The target is the acyl carrier protein mbtL from Mycobacteriales.

Target sequence: MQSTSPDAISAALTEILREDMNVDIRRVTRDSRLVDDVGLDSVAFAVGMVAIEDKLGVALSEEDLLSCDTVGDLEAAILAKIPAEQSNQ

Starting nanobody, numbered sequentially along the chain: QVQLVESGGGMVQPGGSLRLSCAASGFTISSEDSHWVRRAPGKGPEWVSTIYPDGGSTSYADSVEGRFTISRDNAKNTLYLQMNSLKPEDTALYYCAKERGLSGRIPAFYWGQGTQVTVSS

In silico complex, binder last:
């Protein structure tokens, strides 16, 4: 069973960025903007969204992405979609 | 209701061919970018090919260029991937992913359950 703690999700997202989206994480912070600073394009996001569902069990919807701009925003959106004890939405 | 269903996978010998299909319902397949993405066992997802909504311009990953052809049949609302000269390293679960536009600054996607391709002697 995979951990659902914020630290585990942060580590998994960092790995997805590095491995699946080919991001140089040495220059990336939680405040880095996914499009403007990291430079991710449609292909990178397509791969990344598949990787997030594959590795974390989370499918991010259009509504979930509406307010995402930074790495930290994406992490928060993932955390909000993790099921179980949080039972909030 | 939007749905994408991949099909056409199977087992094939090296050097063989397969054609994958991705049937779209609830939206028009030609309206935005469409991608094929694959995931090999024990690896992360890998982009394979894109077809654009303009005149149907295409692009391919270096690993498949010259062997795979992405195409679209607008009348059937279906995306295809013709795979020729298949290699064991092409073994993967193949997904089609359809961009539906931007959600804020981020593109949103639909994708299906995938269709398995296995290339082995």
């Amino acid at each position: 069973m995979q951990s659902t703690s914020p630290d585990a999700i942060s580590a998994a997202l960092t790995e997805i960025l590095r491995e699946d989206m080919n991001v140089d994480i040495r220059r990336v912070t939680r405040d880095s903007r996914l499009v403007d600073d990291v430079g991710l394009d449609s292909v990178a996001f397509a791969v990344g969204m598949v990787a997030i569902e594959d590795k974390l069990g989370v499918a991010l919807s259009e509504e979930d992405l509406l307010s995402c701009d930074t790495v930290g925003d994406l992490e928060a959106a993932i955390l909000a979609k993790i099921p179980a004890e949080q039972s909030n939405q | 209701q939007v749905q994408l269903v991949e099909s056409g996978g199977g087992m094939v010998q090296p050097g063989g061919s397969l054609r994958l299909s991705c049937a779209a319902s609830g939206f028009t397949i030609s309206s935005e970018d469409s991608h094929w993405v694959r995931r090999a066992p024990g690896k992360g997802p890998e982009w394979v090919s894109t077809i654009y909504p303009d005149g149907g311009s295409t692009s391919y990953a270096d690993s498949v260029e010259g062997r795979f052809t992405i195409s679209r049949d607008n009348a059937k609302n279906t995306l295809y991937l013709q795979m020729n000269s298949l290699k064991p390293e092409d073994t993967a679960l193949y997904y089609c992913a359809k961009e539906r536009g931007l959600s804020g600054r981020i593109p949103a996607f639909y994708w299906g359950q995938g269709t398995q391709v296995t290339v082995s002697s």

All structures and outcomes here are computed predictions about the binding interface, not measurements.

## Step 1: S34M

With S34M in CDR1, would the binder be predicted to hold the target more firmly?

Result: No, far less firmly. S34 has no steady target contact, yet with methionine the binder cannot be placed reliably, so the contacts do not explain the loss. The starting design remains the parent, the best design so far.

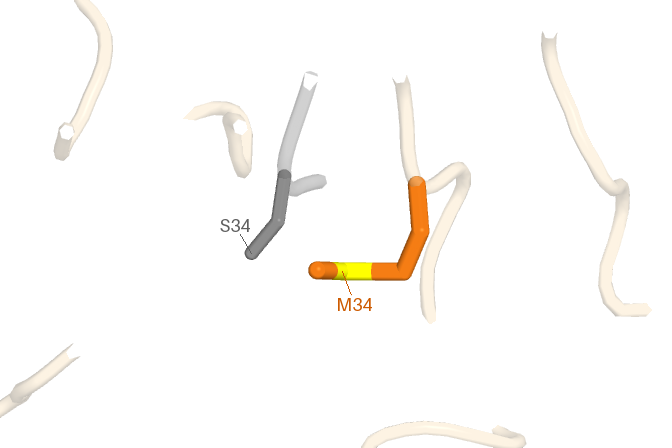
S34M, with the old side chain gray and the new one orange; target residues, otherwise blue, are too distant to be drawn. Each close-up shows one of several predicted models, with close polar atoms joined by dashes; a bond that most other predictions lack is treated as absent in the text.

## Step 2: P107N

Would P107N in CDR3 be expected to raise or lower binding?

Result: Lower it, most likely. P107 rests against target F45, and the asparagine variant has no dependable binding mode. A polar amide is probably a poor substitute for proline's rigid, nonpolar ring.

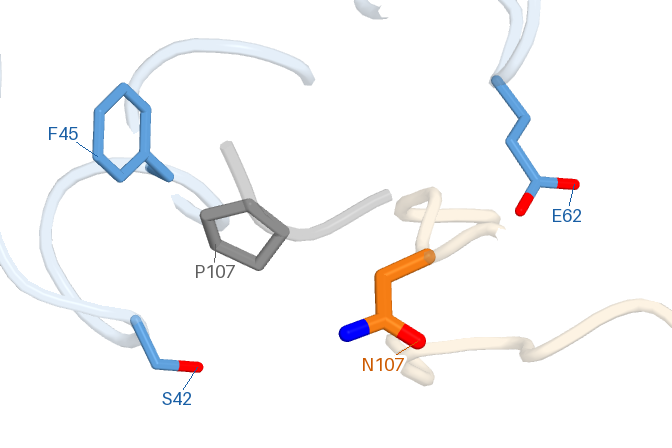
P107N, overlaid on the parent's pose, with target S42, F45 and E62.

## Step 3: P107A

Is P107A predicted to be beneficial, detrimental or neutral?

Result: Strongly detrimental. The model no longer settles on a complex. Alanine is nonpolar too, which suggests that proline's fit against target F45, or its restraint of the loop backbone, matters.

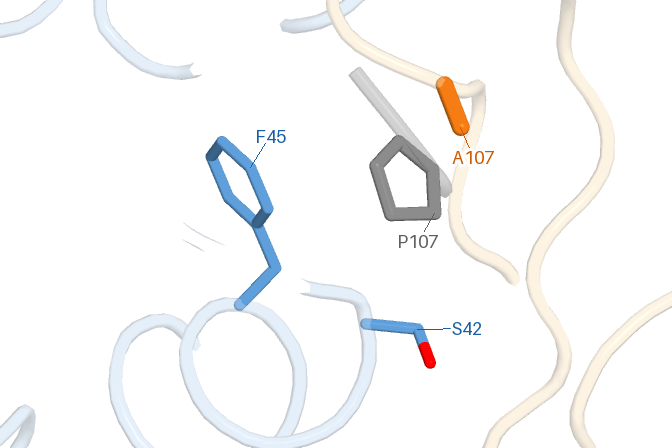
P107A with target S42 and F45.

## Step 4: H35E and L102K

In what direction, if any, would H35E in CDR1 and L102K in CDR3 move predicted binding?

Result: Sharply downward. H35 hydrogen-bonds to target S42 and lies against V43 and A46, while binder L102 only grazes target E62. The variant's placement is uncertain. A charge beside the nonpolar V43 and A46 may be costly, but neither replacement is tested alone.

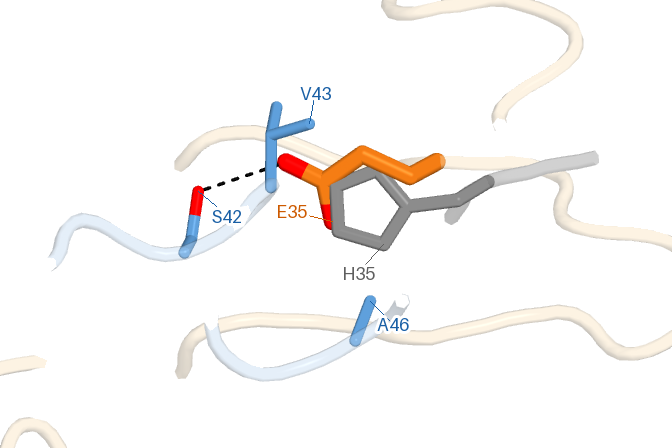
H35E with target S42, V43 and A46.

## Step 5: H35S and F109Y

What is the predicted binding outcome of H35S with F109Y in CDR3?

Result: A large reduction, with no reliable complex. In the parent, H35 and F109 meet the same target helix, F109 covering its S42, F45 and A46. Serine may be too short to reach, or tyrosine's hydroxyl may be hard to bury.

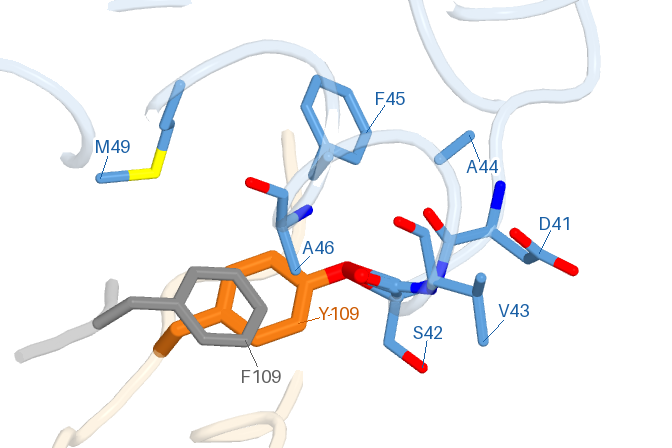
F109Y with nearby target residues, including S42, F45, A46 and M49.

## Step 6: R100T and I106D

Would R100T and I106D, both in CDR3, give a firmer modelled grip?

Result: No, a much weaker one. R100 forms a salt bridge with target E62, and I106 nestles among target L34, F45, L65 and C68. The variant docks unconvincingly. Aspartate in that hydrophobic patch is a plausible cause, though losing arginine could contribute.

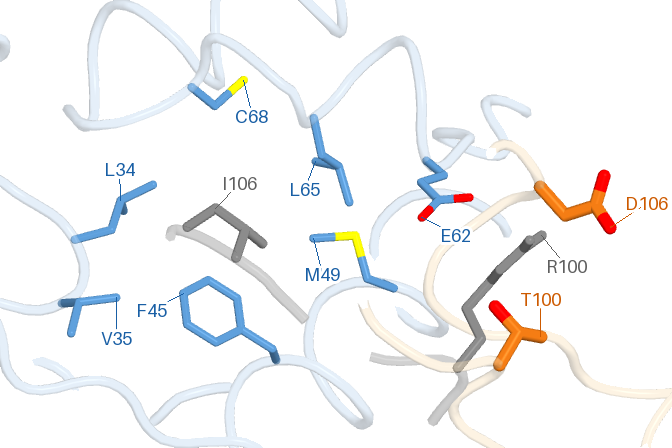
I106D and R100T, overlaid on the parent's pose, with target residues including L34, F45, E62, L65 and C68.

## Step 7: L102I and S103D

Would the CDR3 replacements L102I and S103D be expected to raise or lower binding?

Result: Lower it greatly, most likely. S103 hydrogen-bonds to the backbone of target E62 and L66, whereas L102 makes little contact. No trustworthy complex emerges. Aspartate may be repelled by E62, although the pair's effects cannot be separated.

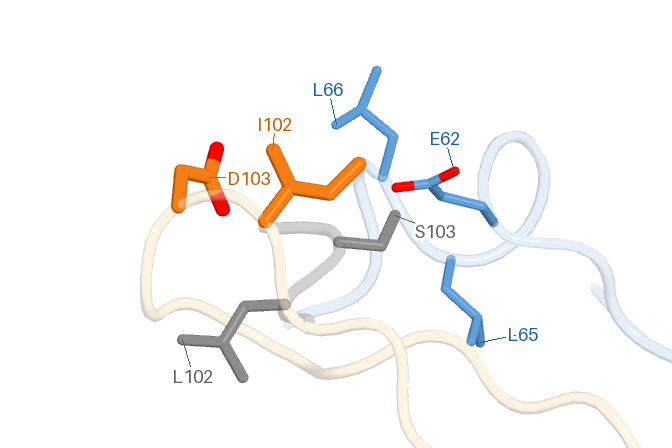
S103D and L102I, overlaid on the parent's pose, with target E62, L65 and L66.

## Step 8: S103R and A108S

Which label fits the prediction for S103R with A108S in CDR3: beneficial, detrimental or neutral?

Result: Beneficial. R103 trades serine's backbone hydrogen bonds for a salt bridge with target E62 and packing against L66. S108 touches E62 as alanine does. Binder W111 gains contact with target A46 but loses its hydrogen bond to E53. The new charge pair may explain the gain, but is not isolated. Both replacements enter the parent.

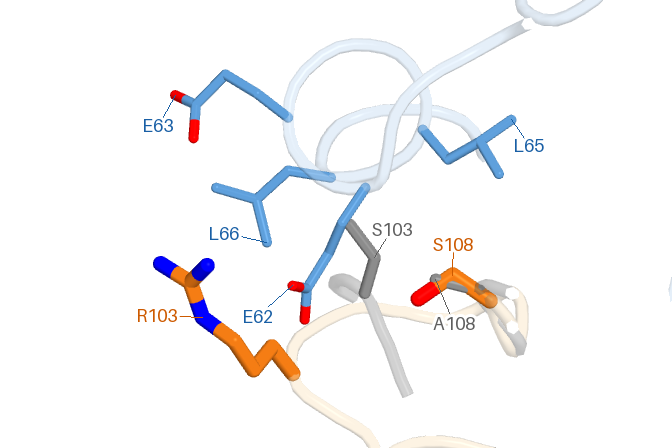
S103R and A108S with target E62, E63, L65 and L66.

## Step 9: G101P

Which way, if any, would G101P in CDR3 move computed binding?

Result: Upward. Both glycine and proline merely brush target E62, so contacts offer no explanation. Proline may stiffen the loop in a useful shape. G101P is carried forward.

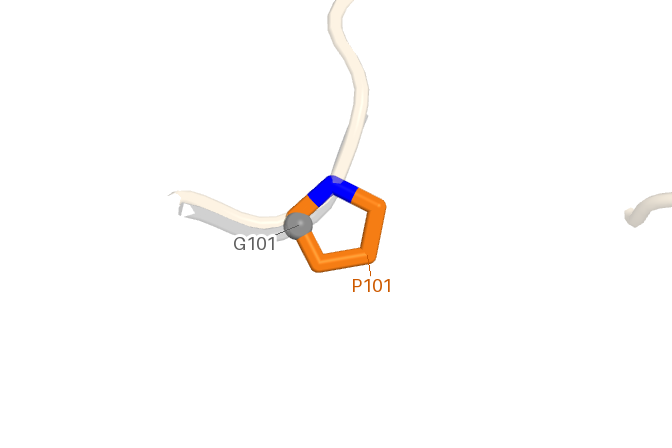
G101P, with no target residue near enough to be drawn.

## Step 10: S108Y

What is the expected binding outcome of S108Y?

Result: No meaningful shift. Tyrosine keeps the contact with target E62 and adds S61 and L65, but binder R100 stops packing against E62, and contacts shift around binder H35 and W111. Gains and losses may cancel. The parent keeps S108.

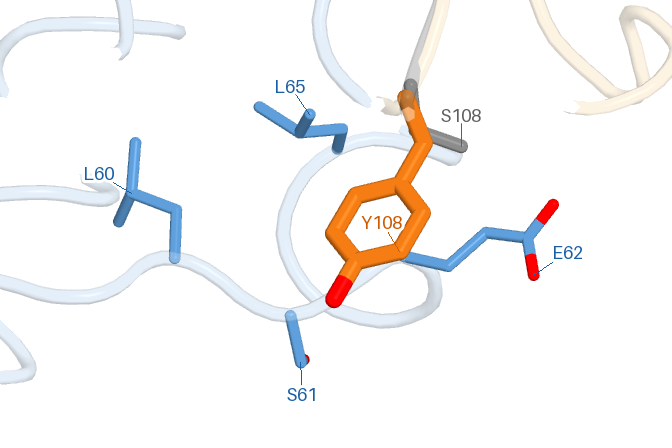
S108Y with target L60, S61, E62 and L65.

## Step 11: F109R

With F109R, would the binder be predicted to hold on more firmly?

Result: No, far less firmly. The parent's phenyl ring sits on target F45 and A46, and with arginine the binder finds no clear position. This nonpolar surface probably offers little compensation for burying a charge.

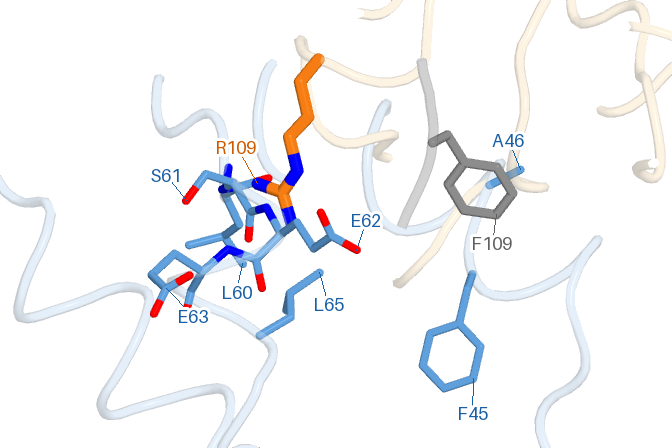
F109R, overlaid on the parent's pose, with target residues including F45, A46 and E62.

## Step 12: H35S and P107M

Relative to the parent, would H35S with P107M be expected to raise or lower binding?

Result: Lower it steeply, most likely. The pair removes the histidine bonded to target S42 and the proline against target F45, leaving the complex uncertain. Other replacements of P107 hurt alone, so H35S need not be responsible.

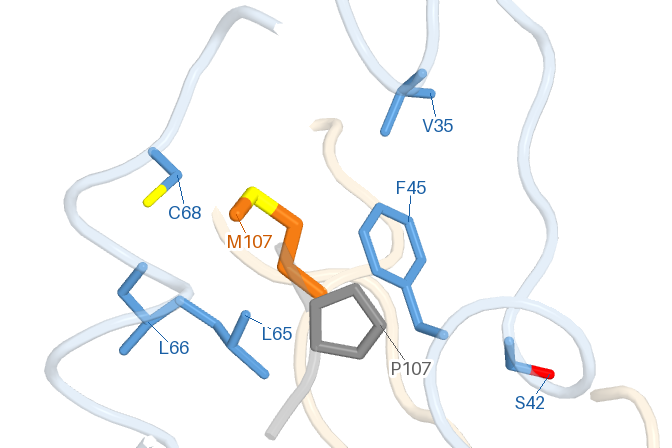
P107M with target V35, S42, F45, L65, L66 and C68.

## Step 13: P107V

Is P107V computed to be beneficial, detrimental or neutral?

Result: Severely detrimental. Valine is nonpolar and close to proline in size, yet gives no credible placement against target F45. This strengthens the inference that the ring itself shapes the loop for binding.

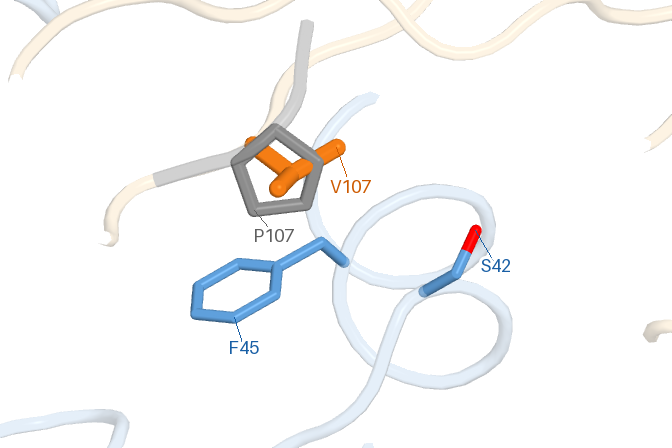
P107V, overlaid on the parent's pose, with target S42 and F45.

## Step 14: R100G and S108A

In what direction, if any, would R100G with S108A move predicted binding?

Result: Upward. G100 gives up the salt bridge to target E62, while A108 still touches that glutamate and binder Y110 gains a hydrogen bond to it. Binder H35 and Y95 pick up target A46 and V50 respectively, and binder W111 leaves A46. With R103 already pairing with E62, R100 may be dispensable. Both replacements pass into the parent, and neither can take sole credit.

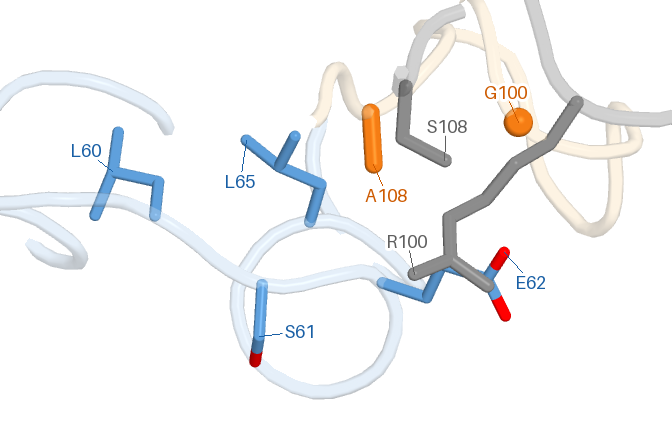
S108A and R100G with target L60, S61, E62 and L65.

## Step 15: R103G and F109T

What is the modelled binding outcome of R103G with F109T?

Result: A reduction. G103 loses the salt bridge to target E62 and only skims L66. T109 keeps target A46 and reaches M49, but loses S42 and F45. Either loss could outweigh the additions, which include binder I106 meeting target V35.

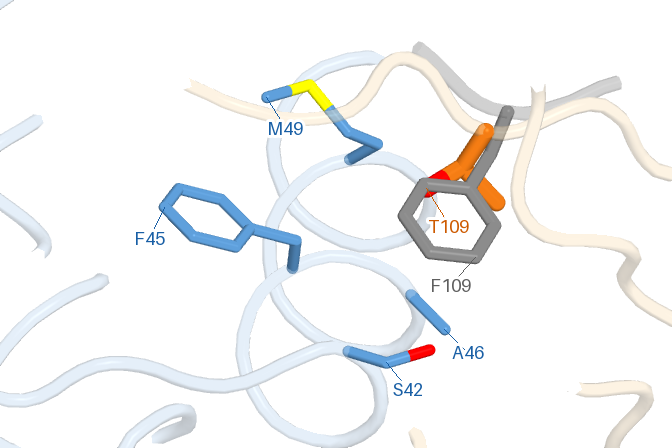
F109T with target S42, F45, A46 and M49.

## Step 16: G104V and I106Y

Would G104V and I106Y in CDR3 give a firmer predicted hold?

Result: No, a far weaker one, without a well-defined complex. G104 scarcely reaches target L66, but may permit a bend that valine resists. Tyrosine may also be too large for I106's place among target L34, F45, L65 and C68.

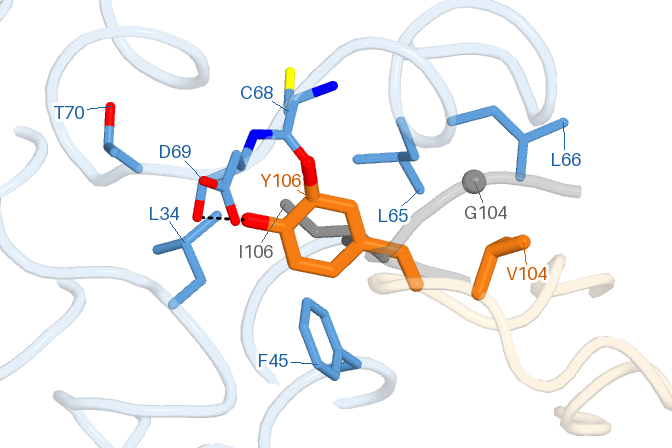
I106Y and G104V with target residues including L34, F45, L65, L66 and C68.

## Step 17: R103V and F109I

Would R103V with F109I be expected to raise or lower binding?

Result: Lower it, most likely. V103 lies against target E62, L65 and L66 but cannot form a salt bridge. I109 retains target F45 and A46, exchanging S42 for M49. Binder V37 gains target V47, while binder I106 loses target C68. Aliphatic packing apparently cannot replace the charge and the aromatic ring together.

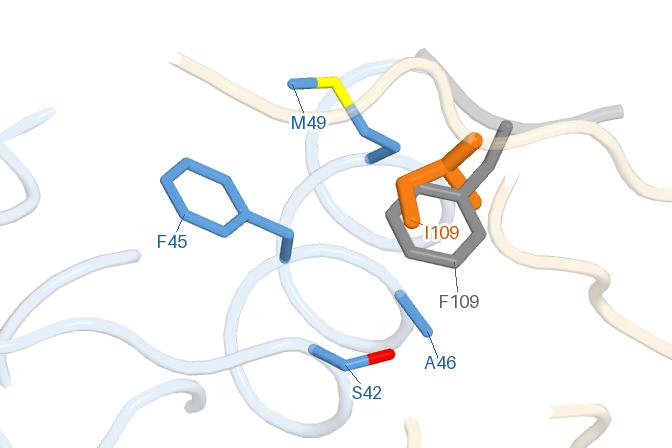
F109I with target S42, F45, A46 and M49.

## Step 18: I106W and P107F

Is I106W with P107F predicted to be beneficial, detrimental or neutral?

Result: Highly detrimental. Both parent residues touch target F45, and the variant cannot be docked with confidence. Two bulky aromatics may crowd this patch, or losing proline may be enough.

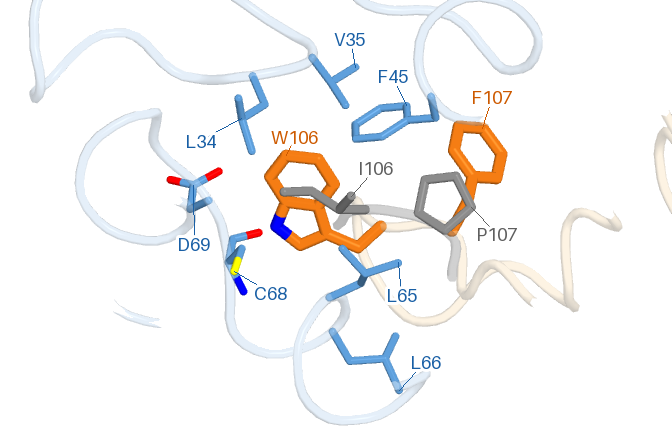
I106W and P107F with target residues including L34, F45, L65 and C68.

## What the target wants

The best design comes from step 14. It differs from the start by R100G, G101P and S103R, and is predicted to bind far better.

Final sequence: QVQLVESGGGMVQPGGSLRLSCAASGFTISSEDSHWVRRAPGKGPEWVSTIYPDGGSTSYADSVEGRFTISRDNAKNTLYLQMNSLKPEDTALYYCAKEGPLRGRIPAFYWGQGTQVTVSS

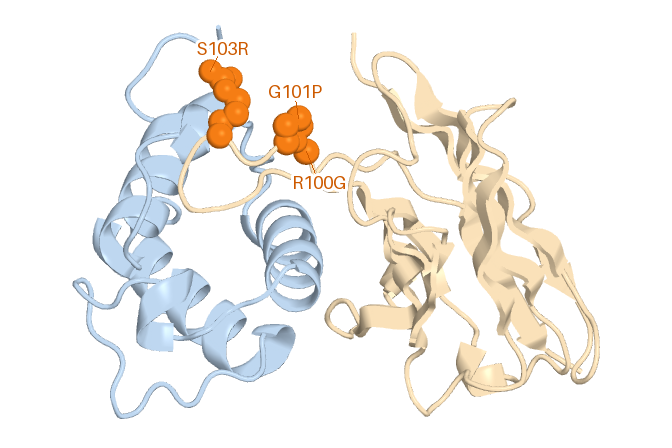
The final complex, with the target pale blue, the binder pale orange and side chains that differ from the start as orange spheres.

The predictions favor a closely fitted hydrophobic core around target F45: a branched aliphatic I106, a rigid P107 and an aromatic F109. Beside it, binder H35, D33 and E99 hydrogen-bond to target S42. Near target E62, they favor a positive R103 and a hydrogen bond from Y110, in a loop containing G100 and P101. A small residue suffices at binder position 108.

Other contacts are present but untested. Binder R105 pairs with target D36 and D69, and binder R39 with target D54, while framework P45, W47, Y95 and W111 cover the target's helical face from V43 to E53.

The predictions argue against replacing P107, putting arginine at 109 or putting methionine at binder position 34. Paired replacements also suggest, less certainly, avoiding charge or extra bulk at 106, an acid at 103 and the loss of H35.